Substitutions in an antibody Fv against the Ribonuclease Y 1 HD domain

The target is the HD domain of Ribonuclease Y 1 from Levilactobacillus brevis.

Target sequence: ALAHSIEVAKITGVLAAELGEDVTLAKRAGLLHDIGRAAEHEDDNSYITTGMELTKKYRESSVVVNAIAAQAEETAAQSVIAELVSTADIISAT

Starting Fv, numbered sequentially along each chain: VH: QVQLQQSGPRLVRPSQTLSLTCAISGDSSFGLSYYWSWIRQSPSRGLEWLGRTSLIPFLGNDYAVSVKSRITVNPDTSRNQFTLQLNSVTPEDTALYYCARSKIKSKSGAFYYWGQGTLVTVSS VL: QSALTQPASVSGSPGQSITISCTGTSSDVGYGDYVSWYQQHPDKAPKVLLYDVSKRPSGVSSRFSGSKSGNTASLTISGLQAEDQADYHCSSLASDDKLVFGGGTKLTVL

Predicted structure:
Amino acid sequence: ALAHSIEVAKITGVLAAELGEDVTLAKRAGLLHDIGRAAEHEDDNSYITTGMELTKKYRESSVVVNAIAAQAEETAAQSVIAELVSTADIISAT
Amino acid sequence: QVQLQQSGPRLVRPSQTLSLTCAISGDSSFGLSYYWSWIRQSPSRGLEWLGRTSLIPFLGNDYAVSVKSRITVNPDTSRNQFTLQLNSVTPEDTALYYCARSKIKSKSGAFYYWGQGTLVTVSS
Amino acid sequence: QSALTQPASVSGSPGQSITISCTGTSSDVGYGDYVSWYQQHPDKAPKVLLYDVSKRPSGVSSRFSGSKSGNTASLTISGLQAEDQADYHCSSLASDDKLVFGGGTKLTVL
Repeated sequence: ALAHSIEVAKITGVLAAELGEDVTLAKRAGLLHDIGRAAEHEDDNSYITTGMELTKKYRESSVVVNAIAAQAEETAAQSVIAELVSTADIISAT
Repeated sequence: QVQLQQSGPRLVRPSQTLSLTCAISGDSSFGLSYYWSWIRQSPSRGLEWLGRTSLIPFLGNDYAVSVKSRITVNPDTSRNQFTLQLNSVTPEDTALYYCARSKIKSKSGAFYYWGQGTLVTVSS
Repeated sequence: QSALTQPASVSGSPGQSITISCTGTSSDVGYGDYVSWYQQHPDKAPKVLLYDVSKRPSGVSSRFSGSKSGNTASLTISGLQAEDQADYHCSSLASDDKLVFGGGTKLTVL
């Protein structure tokens, strides 16, 4: 899990640099996107809610919170960085 | 929010190629995390998924068996659009054509964003 | 690809519950839990009501619920309202990663 999150952070950072986006924020969004998986969950989506709650609790940027939220089927990415996290996650899974 | 705007001819003669364009606009128009599909609808067959493309090269395209020999779906990133080419059409290809977007990570592949639809008639 | 089988039409009165079936094979509906339902009003594009058999997107009324047994998925609409009069479509991911749709069901609210 940590290795995956670090890989996503790195890929998201590279993509952000290519697009002129905030690289530090992008790496942070990628690093934290799966933070809710640290708790035990009964279904595939409860880690998303947990991650949103944790990042809101510790006052992370709304960009980071939305990057987590956009993992849910029905929730739209609201920033370029959130889109890049999703792309990096797909790339990392291969 | 993303918007899908369709264009293309509404009348096509039998044996010709049906060509439609779907233009993508909005905050998140660059689409590496999405599949871009064509879906058609007729009274006799209902909704029918035709095929999709992805901007991630190793994922490639996928097409419904029923049209695989005649269909091409291509992205055009320079114009922020993707296209449908359906060769050798017959009157059976008369339908309301939609473009649509889904998330690559979606297991169910549900389509939350659709174009406005283009009614294409194939006749002499 | 095989079309999924839906009844051509269903009707009900306001306040009643109705159920629409969607039957496929072990290679699609029975393959996994990847069934979606769409509502379509005249001259409009379809709108997602349910995904993954029973999950409801934000903004979709809790009156819409879904289930699946074997090769048959079901959409249930409780507390039927006039605005529910529409066409309803099911879809499933098949084992070859292609999407298949049902033939559609016209719901009439009496």

All structures here are predicted, and the effect of each substitution is inferred from those predictions, not measured.

Round 1 puts threonine in place of VH Ser33 and arginine in place of VH Tyr112. The predicted outcome is a large loss of binding. Beforehand, Ser33 hydrogen-bonds to target Glu83 and rests against Ser86, while Tyr112 lies against target Glu73 and Glu74. The variant cannot be placed reliably on the target, so neither substitution can be singled out.

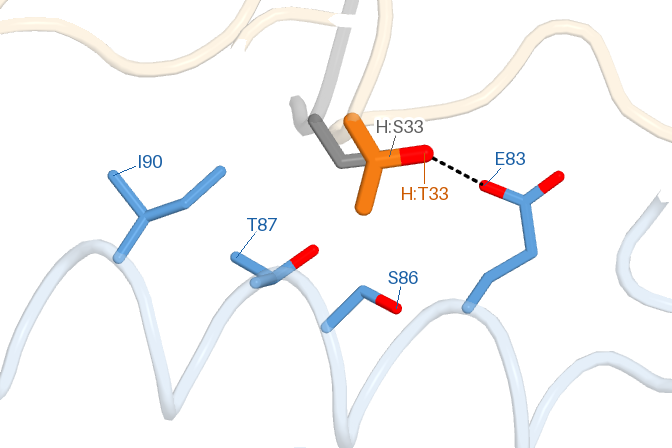
Threonine (orange) in place of VH Ser33 (gray), with target Glu83, Ser86, Thr87 and Ile90 in blue. Only one of the repeated predictions is pictured each time, with dashes for its possible hydrogen bonds; the description keeps to bonds found in a majority of the models.

Round 2 puts leucine in place of both VH Phe30 and VH Ile56, and isoleucine in place of VH Phe58. All told, this variant is predicted to bind more strongly than the start. Ile56 only grazes target Ile90, whereas Leu56 settles against it. Position 58 keeps its contact with target Thr94, and position 30 has no steady partner either way. A closer hydrophobic fit is a plausible cause, though not an isolated one. All three substitutions carry forward.

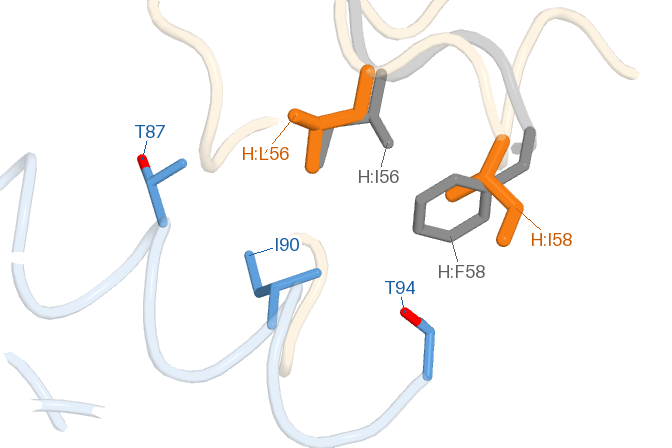
Leucine in place of VH Ile56 and isoleucine in place of VH Phe58, with target Thr87, Ile90 and Thr94.

Round 3 tries histidine in place of VH Lys105. This form is expected to grip the target far less tightly and is dropped. Lys105 makes a salt bridge with target Asp89 and leans on Ile90. Histidine, shorter and mostly uncharged, probably cannot supply that bridge, and no dependable binding geometry emerges.

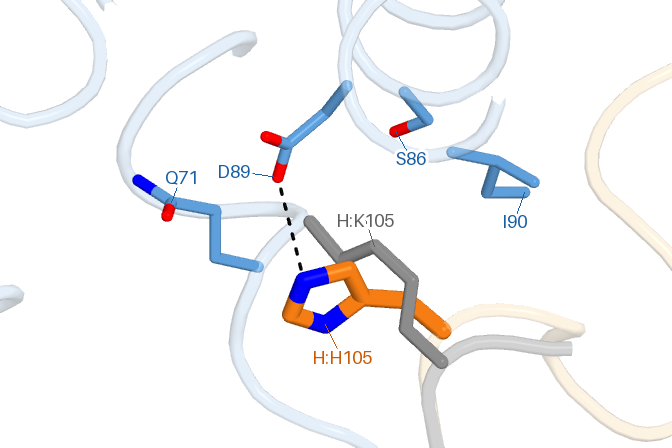
Histidine in place of VH Lys105, with target Asp89 and Ile90.

Round 4 puts asparagine in place of VH Ser33 and glutamine in place of VH Ser106. Following these substitutions, modelled binding is weaker, and neither is kept. Asn33 adds hydrogen bonds to target Thr87 and the Glu83 backbone. However, Gln106 loses the serine's hydrogen bond to target Glu73, VH Tyr34 leaves target Glu83, and VH Tyr112 leaves target Glu74. The new bonds apparently do not cover the losses.

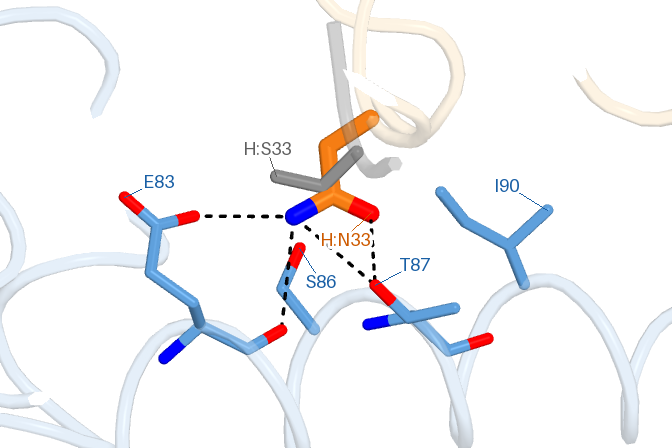
Asparagine in place of VH Ser33, with target Glu83, Ser86, Thr87 and Ile90.

Round 5 puts leucine in place of VH Tyr112 and asparagine in place of VL Lys55. Relative to the best design so far, predicted binding is about the same, and the pair is not retained. Leu112 still lies against target Glu73 and Glu74, suggesting that this contact needs no aromatic ring. Position 55 stays on the fringe near target Asn45, and VL Tyr51 picks up a hydrogen bond to target Glu74.

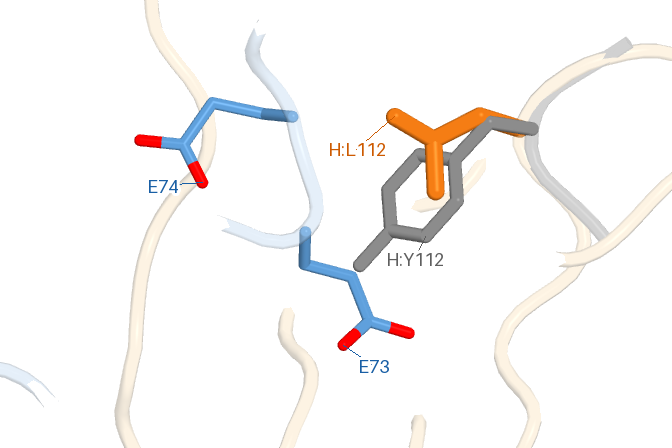
Leucine in place of VH Tyr112, with target Glu73 and Glu74.

Round 6 puts proline in place of VH Leu55 and histidine in place of VH Tyr112. The target is now expected to be bound better than by the best design so far, and both carry forward. His112 stays against target Glu73 and Glu74 and adds a hydrogen bond to Glu73, while position 55 has no steady contact before or after. VL Tyr51 bonds to target Glu74, as in round 5, and VL Asp52 comes near the like-charged Glu73. The histidine's bond may explain the gain, but proline could also help by shaping CDR-H2.

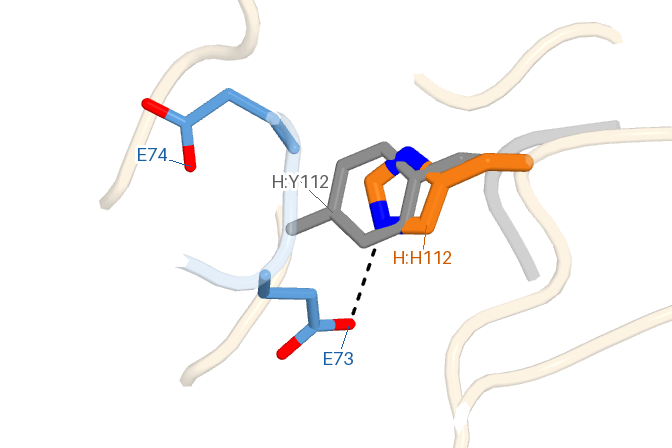
Histidine in place of VH Tyr112, with target Glu73 and Glu74.

Round 7 tries methionine in place of VH Ser108. The computed outcome is a large loss of binding, so serine stays. Ser108 has no steady target contact and the variant's placement is uncertain, leaving the contacts unable to explain the result.

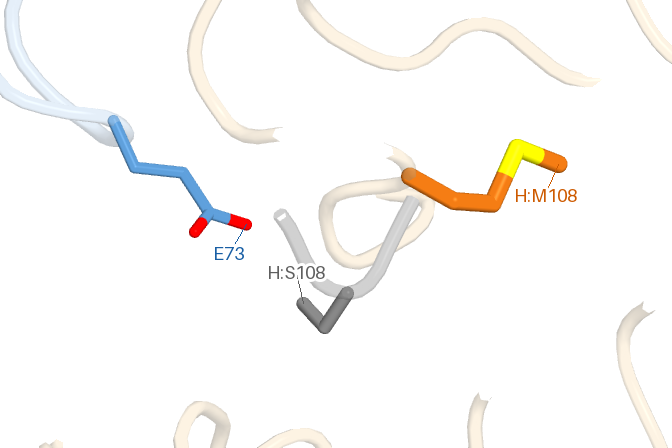
Methionine in place of VH Ser108, with target Glu73.

Round 8 tries glutamine in place of VH Ser33. Overall, the variant is predicted to bind more strongly, and it becomes the best design so far. Gln33 trades the serine's contacts with target Glu83 and Ser86 for one with Ala77. VH Tyr34 releases target Glu83, and VH Leu32 leaves target Thr87. In exchange, the backbones of VH Leu30 and Gly31 hydrogen-bond to Glu83, and Leu30 nestles against it. The gain seems to come from CDR-H1 resettling so that its backbone holds this glutamate.

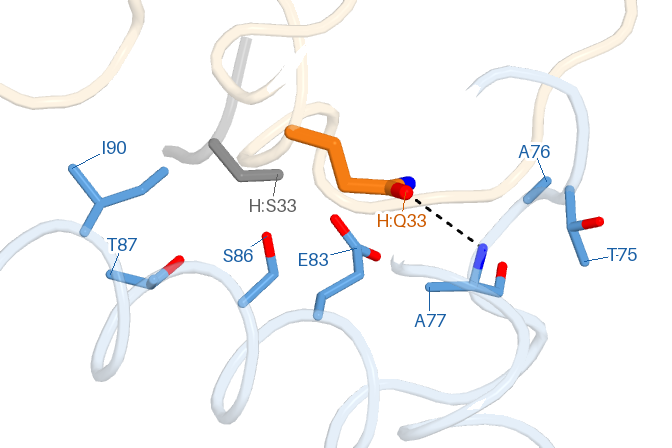
Glutamine in place of VH Ser33, with target Ala77, Glu83, Ser86 and Thr87.

Round 9 puts tyrosine in place of VH Leu30 and methionine in place of VL Asp52. This form has a looser predicted grip and is set aside. Tyr30 loses the leucine's contacts with target Val80 and Glu83, and the backbone bonds from VH positions 30 and 31 disappear. Met52 removes the like-charge pairing with target Glu73, and VH Ser108 gains a hydrogen bond there, but the disruption of CDR-H1 probably outweighs both.

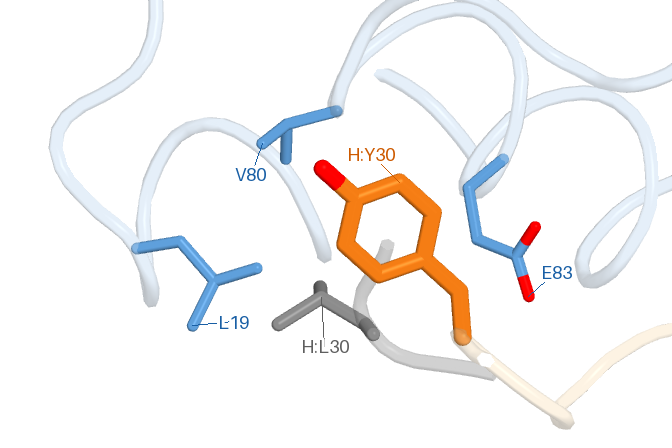
Tyrosine in place of VH Leu30, with target Leu19, Val80 and Glu83.

Round 10 puts alanine in place of VH Ser29 and phenylalanine in place of VH Ser106. With these substitutions, the Fv is modelled as binding far more weakly, and both are discarded. Position 29 only brushes target Glu83 either way. Phe106 lies across target Gln71, Ala72 and Glu73 but cannot make the serine's hydrogen bond. VH Gln33 and Lys105 gain hydrogen bonds to target Ser86 and Gln71 respectively, yet VH Leu56, Leu59 and Lys105 all lose target Ile90. The bulky ring may lever the Fv off that hydrophobic anchor.

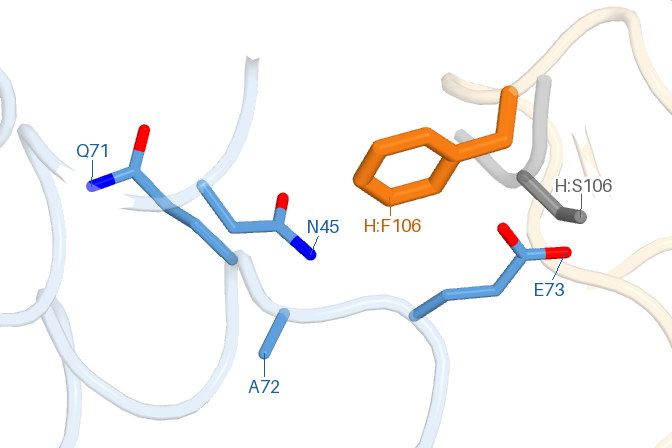
Phenylalanine in place of VH Ser106, with target Gln71, Ala72 and Glu73.

Round 11 tries threonine in place of VL Tyr51. Compared with the best design so far, it is predicted to bind far worse, so tyrosine remains. This framework residue lies against target Glu73 and Glu74 and hydrogen-bonds to the latter. Threonine also has a hydroxyl but presumably lacks the reach, and the Fv finds no convincing position.

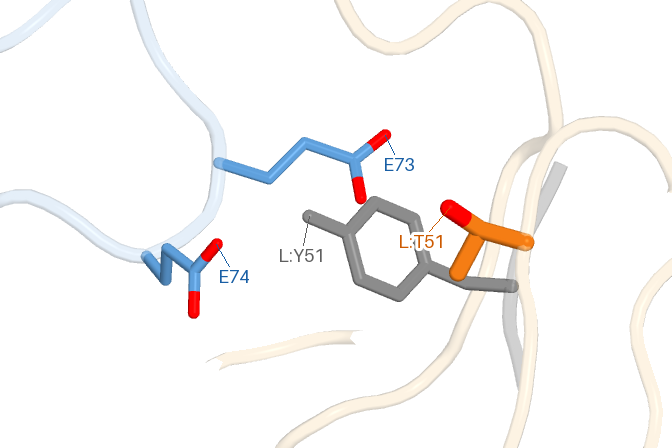
Threonine in place of VL Tyr51, with target Glu73 and Glu74.

Round 12 puts threonine in place of VH Ser108, histidine in place of VH Ala110 and threonine in place of VL Ser58. The target is expected to be bound far worse than by the best design so far, and none is kept. Thr108 loses a faint contact with target Glu73, His110 presses against that glutamate, and Thr58 adds a side-chain hydrogen bond to target Glu74. Meanwhile VH His112 loses its bond to Glu73 and VL Tyr51 no longer rests against Glu74. Crowding may displace these partners, although the like-charge approach of VL Asp52 also goes.

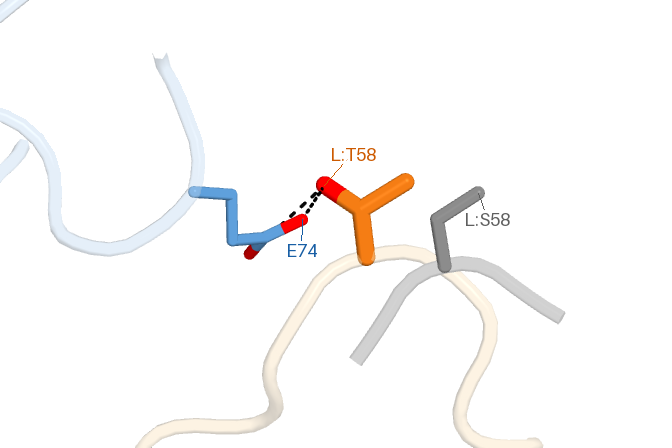
Threonine in place of VL Ser58, with target Glu74.

Round 13 puts lysine in place of VH Ala110 and asparagine in place of VL Lys55. The result is a large predicted loss of binding, and the pair is dropped. Ala110 only skims target Glu73, and Lys55 skims target Asp44 and Asn45; the variant has no trustworthy placement. Since Asn55 is tolerated in round 5, in a different background, suspicion falls on Lys110, which may be too long despite its complementary charge.

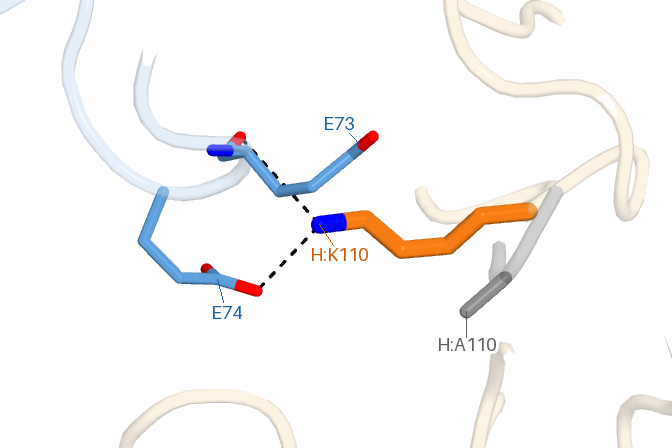
Lysine in place of VH Ala110, with target Glu73 and Glu74.

Round 14 puts proline in place of VH Gly60 and alanine in place of VL Pro57. Taken together, they give stronger computed binding, and both carry forward. Position 60 has no steady target contact, and position 57 just grazes target Glu74, before and after. Elsewhere, VH Ile58 regains contact with target Thr94, and VH His112 with target Glu74. The effect looks indirect, perhaps through loop shape or stiffness.

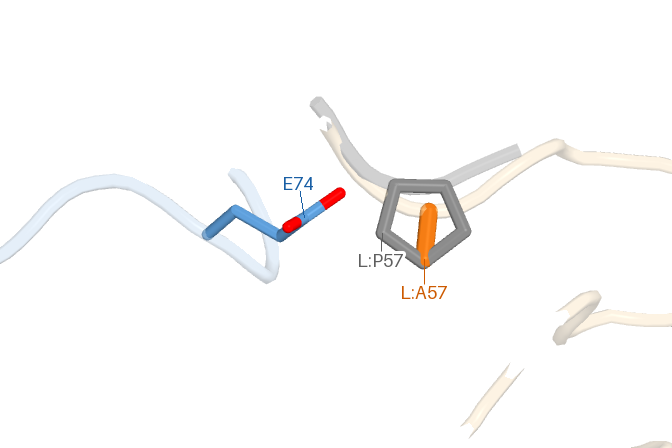
Alanine in place of VL Pro57, with target Glu74.

Round 15 tries lysine in place of VH Tyr34. This form is predicted to grip far less tightly and is not kept. By now Tyr34 makes only glancing contact with target Ala76, yet the lysine variant cannot be positioned with confidence. The contacts do not explain this; the ring may support the surrounding loops.

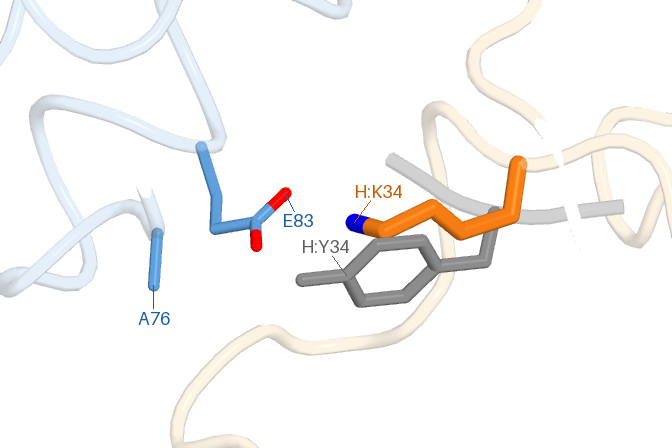
Lysine in place of VH Tyr34, with target Ala76 and Glu83.

The best design overall comes from round 14. It carries VH Leu30, Gln33, Pro55, Leu56, Ile58, Pro60 and His112, plus VL Ala57. It is predicted to bind far better than the start, with a confidently modelled interface.

Final sequence: VH: QVQLQQSGPRLVRPSQTLSLTCAISGDSSLGLQYYWSWIRQSPSRGLEWLGRTSPLPILPNDYAVSVKSRITVNPDTSRNQFTLQLNSVTPEDTALYYCARSKIKSKSGAFHYWGQGTLVTVSS VL: QSALTQPASVSGSPGQSITISCTGTSSDVGYGDYVSWYQQHPDKAPKVLLYDVSKRASGVSSRFSGSKSGNTASLTISGLQAEDQADYHCSSLASDDKLVFGGGTKLTVL

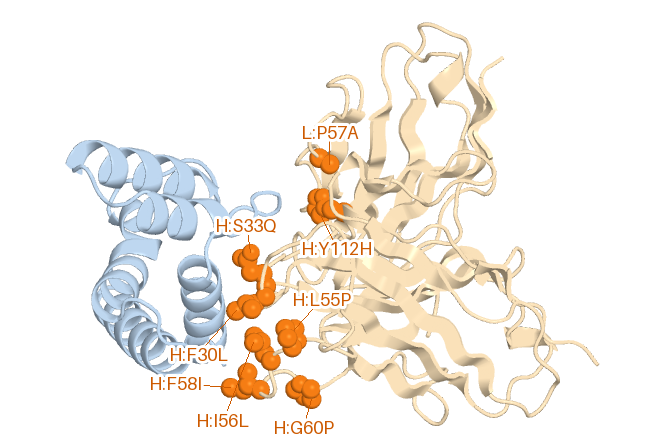
The final complex, with the target pale blue, the Fv pale orange and side chains that differ from the start as orange spheres.

Along the target's helix, the predictions favor aliphatic side chains: VH Leu56, Leu59 and Ile104 around target Ile90, and VH Ile58 against target Thr94. They also favor a long, positive side chain at VH 105, where lysine pairs with target Asp89. Target Glu83 is best held by the backbone of VH 30 to 32, with leucine at VH 30 and glutamine at VH 33.

At the target's acidic loop, they favor well-fitted hydrogen-bond donors: VH Ser106 and His112 for target Glu73, and VL Tyr51 and the VL Ser58 backbone for target Glu74. VH Lys103, never varied, bonds to the neighboring target backbone.

The predictions disfavor shortening VL Tyr51, histidine at VH 105 and lysine at VH 34. Every variant that enlarges VH 106, 108 or 110 also fares worse, though only methionine at 108 is tested alone. Small residues are the safer choice there, and extra contacts or positive charge near the target's glutamates do not by themselves ensure better predicted binding.